Editing a nanobody against PTS sugar transporter subunit IIA

The target was PTS sugar transporter subunit IIA from Microbacterium, possibly one domain of the protein.

Target sequence: MTVILSPLVGVVLPLADVPDQLFAQGAMGPGVAVEPPLEIVDVVSPVEGTLLQVFPHAFVVVTDEGVGVLVHLGLDTVQLQGEGFTPYAAKGDRVAAGTPVIAYDVPAIRAAGLASVVPVVVLERSADDVSLHAAEGAEITPGTPLLSV

Starting nanobody, numbered sequentially along the chain: QVQLVESGGGLVQAGGSLRLSCAASGRTFRITAMGWFRQAPGKEREFVAAINRVLGVAYYADSVKGRFTISRDNAKNTVYLQMNSLKPEDTAVYYCAATRRFIGDDFDLAEEFYWGQGTQVTVSS

This is the structural model for those sequences.
């Protein structure tokens, strides 16, 4: 069993409520989303593992057991070309759960007219493989159990 | 169960531009990335460009960086390749490819790709 911790502060909402059809329909995998407050927040690794990828607007961390977790900061935020995001870590880095990965300037994303919600998805798994540990609408902080696989 | 249809190829003079399109149909739900390969006569098929559909991150072969731009329209299940400053060595059949695997910056070669039938691009001097 792999416990996936919340990578940021915010309010939990169902993945199905994310206004992006690929996330909402589970194209990347099952999971949940977190809506951060309107402030700059640190986004941390939800698990211990290796950073398979780090982009300004998203990262993938993979555990030693092969569980991949995608954390995607906002929607369509690749179009900002890194504006509003400051990476702390790089592809290939080994991280503990709670290690800062990206500083997320939520006000900047919202000022650009983009959604700030953060999908947290478990790659290459079915919904039946994943359990939610946080209630819809709950406030959550980094390090609190969000999902398990 | 996924069909890829390329369009937009043709004959163009060196220095010119073309825009290729590739539309995916069928069971496209799990297609996570799409891209382009090309094959010139007597040469091996080579990677050109790819884009992740969700992340929107684009990747390019060194030979085309700065000249080609890949983009996507997820609502239409379509990717585009804008080819500028074309050179005679860009002459090839361009194949659209799609994959169901999440791939970081290494568009995974050969595994579980769906392929289009190709579109000819010819760049004359």

All structures and binding outcomes here were predicted by computation, and none came from an assay.

Round 1. Weaker binding, by a large margin, was computed for V57D with F102M. In the parent sequence, V57 in CDR2 lay against target F55, and F102 in CDR3 rested on target M28, V60 and L123. The variant could not be placed reliably on the target. Putting a charge beside an aromatic ring and replacing a rigid ring with a flexible chain could each have weakened these nonpolar contacts.

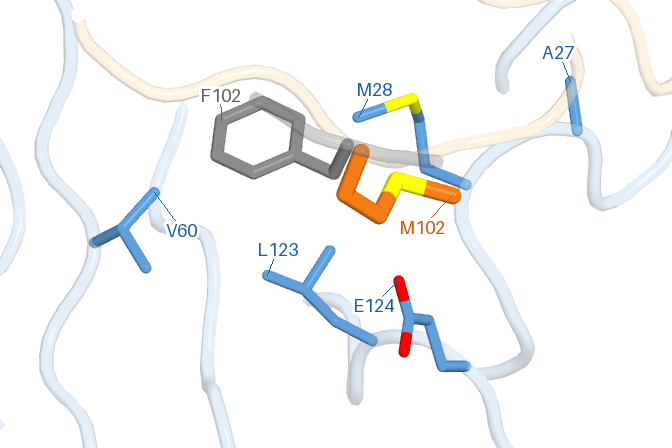
F102M beside target M28, V60 and L123, with the old side chain gray, the new one orange and the target's residues blue. Dashes in these pictures mark polar contacts in a single prediction; the text follows the consensus of the predictions, so the two can differ.

Round 2. Bearing G56A and D105S, the binder was predicted to bind less strongly. Alanine at CDR2 position 56 pressed against target V78, which glycine had only grazed. In CDR3, serine gave up the hydrogen bond to target Q53 and the salt bridge to target K91, although the backbone of binder G104 picked up a hydrogen bond to that glutamine. The new contacts evidently did not offset the cost of the pair.

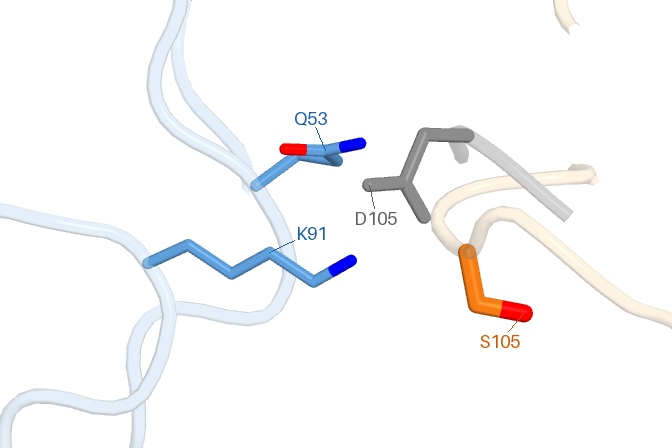
D105S with target Q53 and K91.

Round 3. G56I and F102V were made together, and the predicted outcome was a steep decline in binding. No dependable binding arrangement emerged. Valine may have been too short to span target M28, V60 and L123, while branched isoleucine may have crowded the space beside target V78.

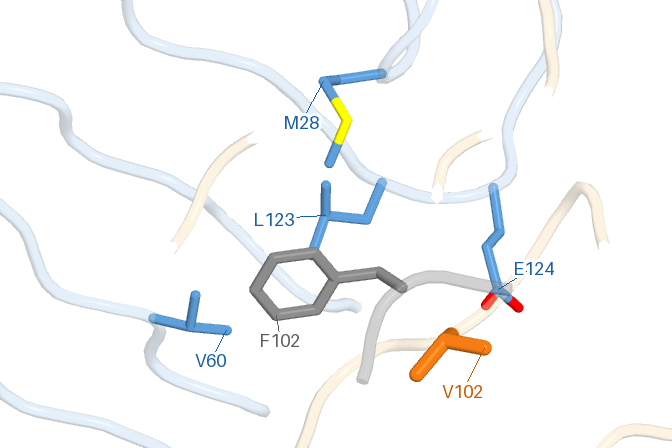
F102V near target M28, V60 and L123.

Round 4. In silico, F29N with D105N left affinity about the same, and the parent sequence was kept. CDR1 position 29 only brushed target Q25 and A27 before and after. N105 lost both polar bonds to target Q53 and K91. Those bonds therefore seemed dispensable, unless F29N compensated, which cautioned against blaming their loss alone in round 2.

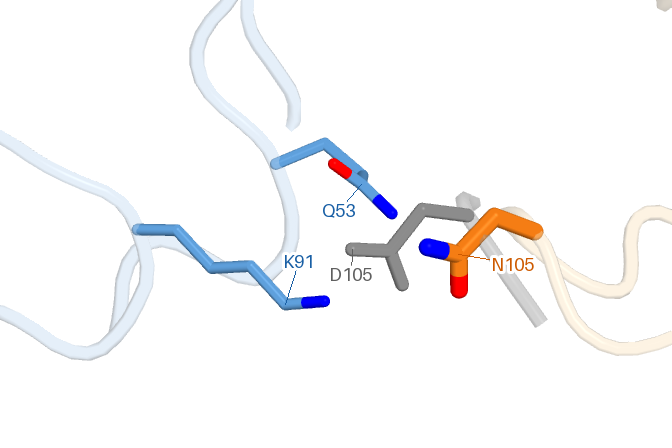
D105N with target Q53 and K91.

Round 5. Swapped into the parent sequence, F29T and V54E severely impaired predicted binding, leaving the binder's position uncertain. F29 had made little contact, but V54 in CDR2 had nestled against target L22, F23 and M28. Burying a carboxylate among these nonpolar side chains would be costly, making V54E the likelier cause.

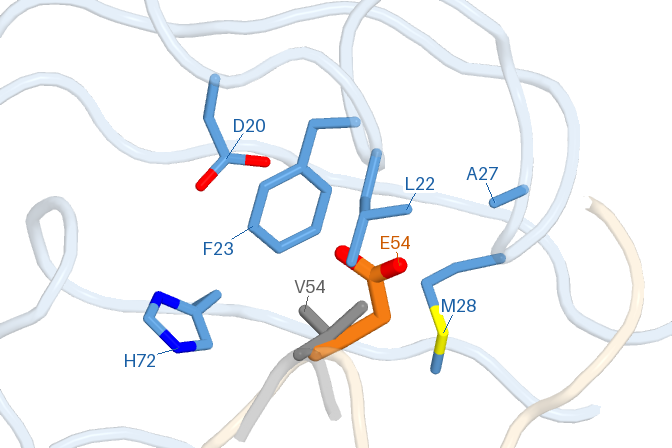
V54E, laid onto the parent's pose, near target L22, F23 and M28.

Round 6. F102Y with D105G left the nanobody a much weaker binder in the model, with no trustworthy placement. Tyrosine brought a hydroxyl toward the nonpolar patch of target M28, V60 and L123. Glycine removed the side chain that had reached target Q53 and K91 and may have loosened CDR3. The two effects could not be separated.

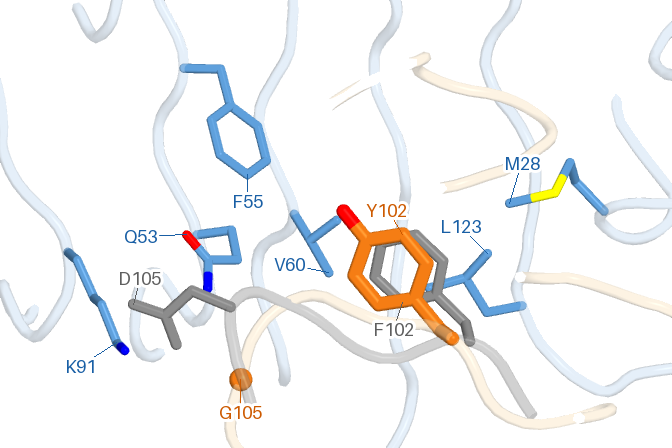
F102Y and D105G, laid onto the parent's pose, near target M28, Q53, V60 and K91.

Round 7. Weaker binding was computed for F29S with V54I. Serine, like phenylalanine, made only glancing contact with target Q25 and A27. Isoleucine kept valine's contacts with target L22, F23 and M28 and added A27. The contacts did not explain the decline, though an extra carbon might have strained an already close fit.

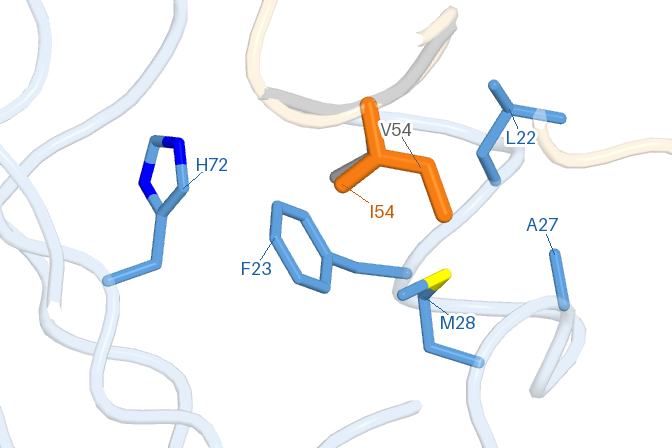
V54I among target L22, F23, A27 and M28.

Round 8. Bearing G56I and F102R, the binder was expected to bind far less strongly, and its position could not be established. Arginine brought a positive charge to the nonpolar site at target M28, V60 and L123, a probable mismatch. However, isoleucine again replaced the glycine beside target V78, as in round 3, and could have contributed to both declines.

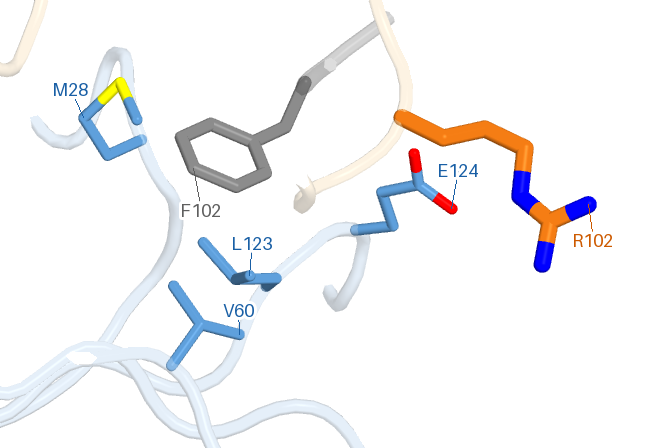
F102R, laid onto the parent's pose, near target M28, V60, L123 and E124.

Round 9. F102W and I103V were made in CDR3, and the predicted outcome was an improvement in binding. Tryptophan kept the contacts with target M28, V60 and L123 and extended to L70 and Q53. It also formed a hydrogen bond to target Q53 and a backbone hydrogen bond to target E124. V103 merely skimmed target Q53, whereas isoleucine had made no lasting contact. The indole, with its broad face and hydrogen bond donor, was the likelier source of the gain, though it was not tested alone. Both edits entered the parent sequence.

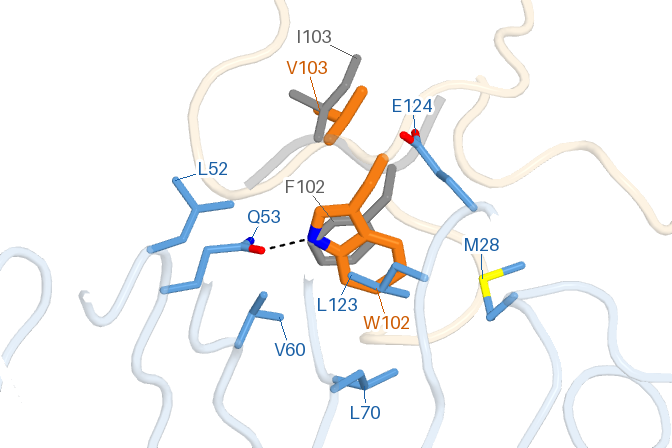
F102W and I103V with target M28, Q53, V60, L70, L123 and E124.

Round 10. In silico, V54G with Y59T lowered affinity greatly, and no credible complex was obtained. Glycine removed the side chain that had covered target L22, F23 and M28, probably leaving a gap and a more mobile CDR2. Y59, in the same loop, had only lightly touched target Q53 and F55, so its replacement seemed the smaller loss.

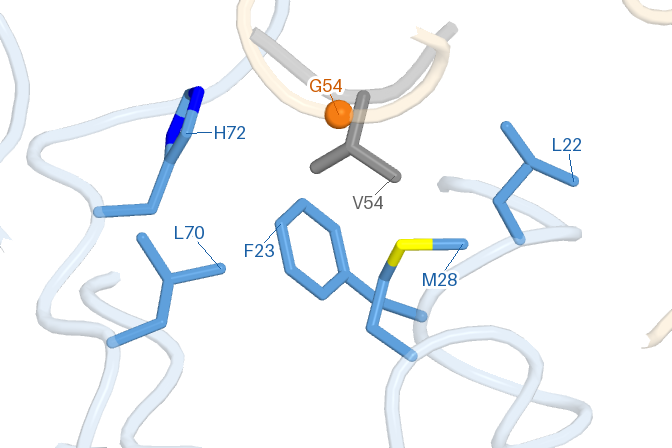
V54G, laid onto the parent's pose, near target L22, F23 and M28.

Round 11. Swapped into the parent sequence, G56W and Y59R sharply impaired predicted binding. Both old residues had made only marginal contacts, G56 with target V78 and Y59 with target Q53 and F55, yet the variant could not be reliably positioned. Tryptophan may have been too bulky for the loop, and arginine added a charge near the target's aromatic ring.

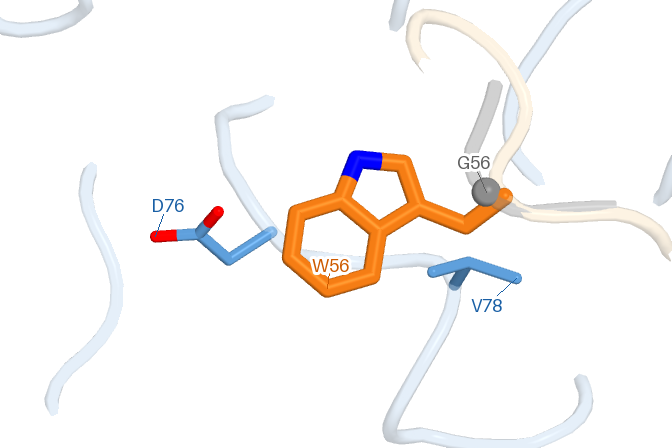
G56W near target D76 and V78.

Round 12. G56N with R101Y left the nanobody a far weaker binder by prediction, without a well-defined placement. In the parent sequence, R101 in CDR3 formed a salt bridge with target E124, which neutral tyrosine could not reproduce. Asparagine meanwhile replaced the glycine beside target V78, so the salt bridge's own worth remained unknown.

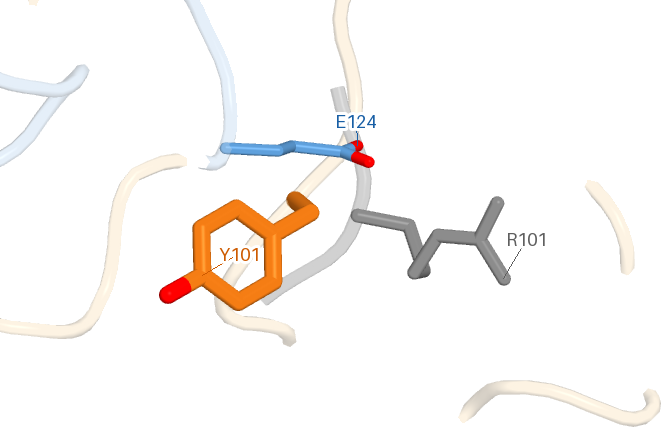
R101Y with target E124.

Round 13. Weaker binding was computed for V54I with W102Y. I54 touched the same target residues as valine, L22, F23 and M28. Y102 kept both hydrogen bonds and most of tryptophan's packing, but exchanged target L70 for L52. Tyrosine could thus occupy this site, suggesting that it alone did not account for round 6. The decline might have reflected the smaller ring or V54I, which had also accompanied the decline in round 7.

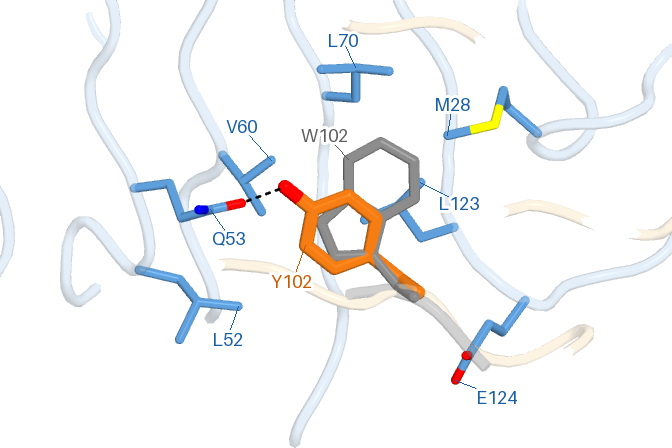
W102Y among target M28, L52, Q53, V60, L70 and L123.

Round 14. Bearing I31L and G56S, the binder was predicted to bind much less strongly. CDR1 position 31 only grazed target M28 with either side chain, and serine made fuller contact with target V78 than glycine had. These contacts did not explain so large a loss. Since every variant that replaced G56 had fared worse, the loop may have needed a backbone shape that glycine adopts most easily.

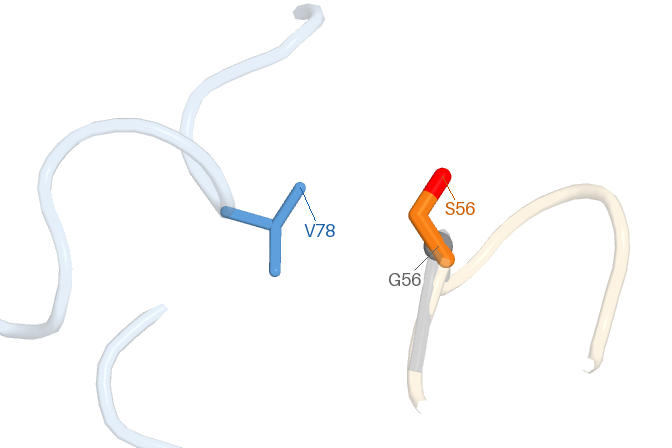
G56S beside target V78.

Round 15. W102K and D108E were made in CDR3, and the predicted outcome was a large decline in binding, with no convincing complex. D108 had made no persistent target contact, and glutamate preserved its charge. The likelier cause was lysine, whose slender, charged side chain could hardly replace an indole spread over target M28, V60, L70 and L123.

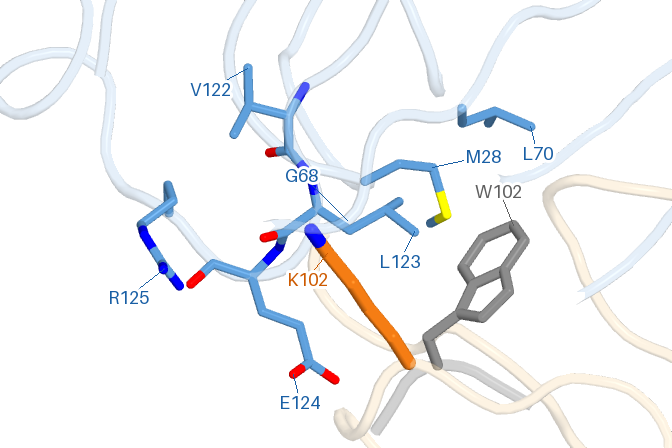
W102K, laid onto the parent's pose, near target M28, L70, L123 and E124.

Round 16. In silico, F29S with A110V raised affinity. F29 had come to rest on target A27 in this parent, whereas serine lay against Q25, a polar neighbor plausibly suited to it. CDR3 position 110 made no lasting target contact with either residue, and binder V54 lost its contact with target L22. The contacts did not clearly explain the gain, and F29S had been part of the decline in round 7, so neither edit could be credited alone. Both entered the parent sequence.

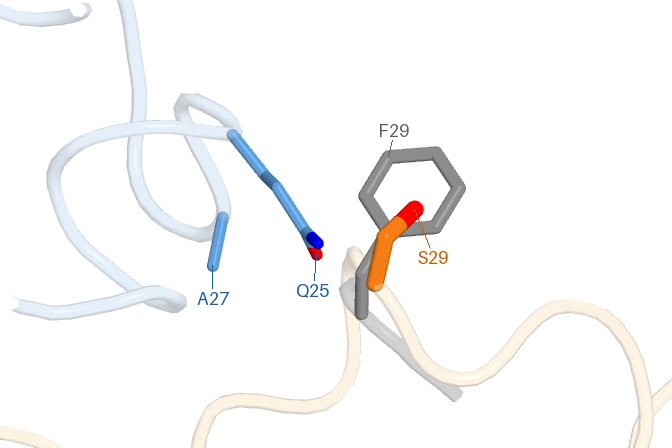
F29S with target Q25 and A27.

Round 17. Swapped into the parent sequence, L55R and G104L greatly impaired predicted binding, and the binder's placement became uncertain. L55 in CDR2 had leaned on target F55 and made a backbone hydrogen bond to target H57. A long, charged arginine may have disturbed that fit, while leucine may have crowded CDR3 where G104 had just brushed target Q53.

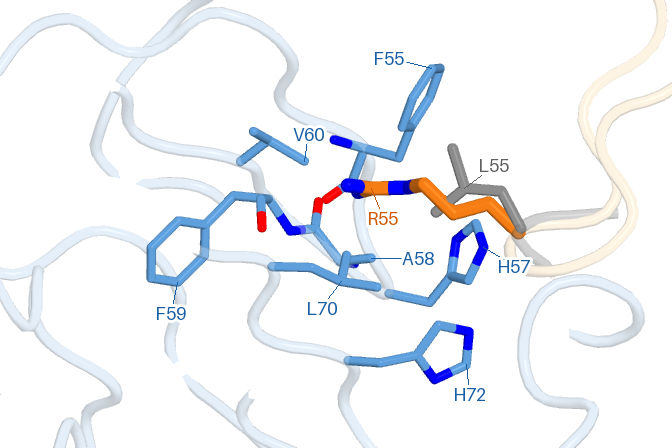
L55R, laid onto the parent's pose, near target F55, H57 and V60.

The best design came from round 16 and carried F29S, F102W, I103V and A110V. It was predicted to bind far better than the starting nanobody, with a confidently modelled interface.

Final sequence: QVQLVESGGGLVQAGGSLRLSCAASGRTSRITAMGWFRQAPGKEREFVAAINRVLGVAYYADSVKGRFTISRDNAKNTVYLQMNSLKPEDTAVYYCAATRRWVGDDFDLVEEFYWGQGTQVTVSS

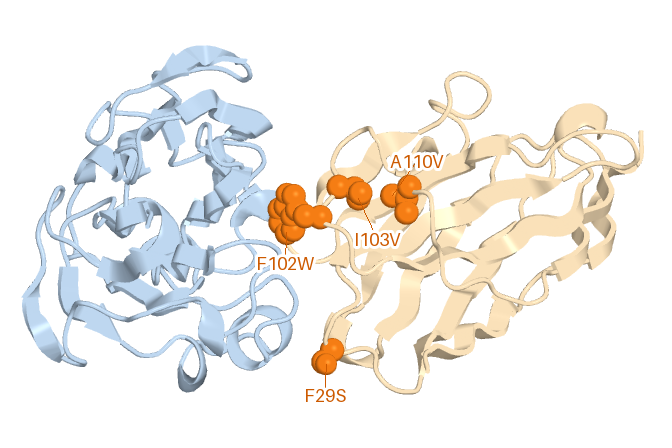
The final complex, with the target pale blue, the binder pale orange and the side chains that differ from the start as orange spheres.

The predictions favored a nonpolar center with polar contacts around it. At binder position 102, they favored tryptophan, covering target M28, V60, L70 and L123 and hydrogen bonding to Q53 and E124. In CDR2, they favored compact hydrophobic side chains: V54 against target F23 and M28, and L55 and V57 against target F55, with a backbone hydrogen bond from L55 to target H57. Binder S29, T32, R53 and framework N74 met target Q25, M28, L22 and Q21, respectively. Binder R101 and D105 paired with target E124 and K91, although the latter salt bridge appeared less important.

The predictions disfavored variants with a charge at binder positions 54, 55, 57 or 102, a smaller side chain at 102, glycine or isoleucine at 54, or any tested replacement of G56. Because every edit had a partner, these preferences were inferences, best supported where the pattern recurred, at positions 54, 56 and 102.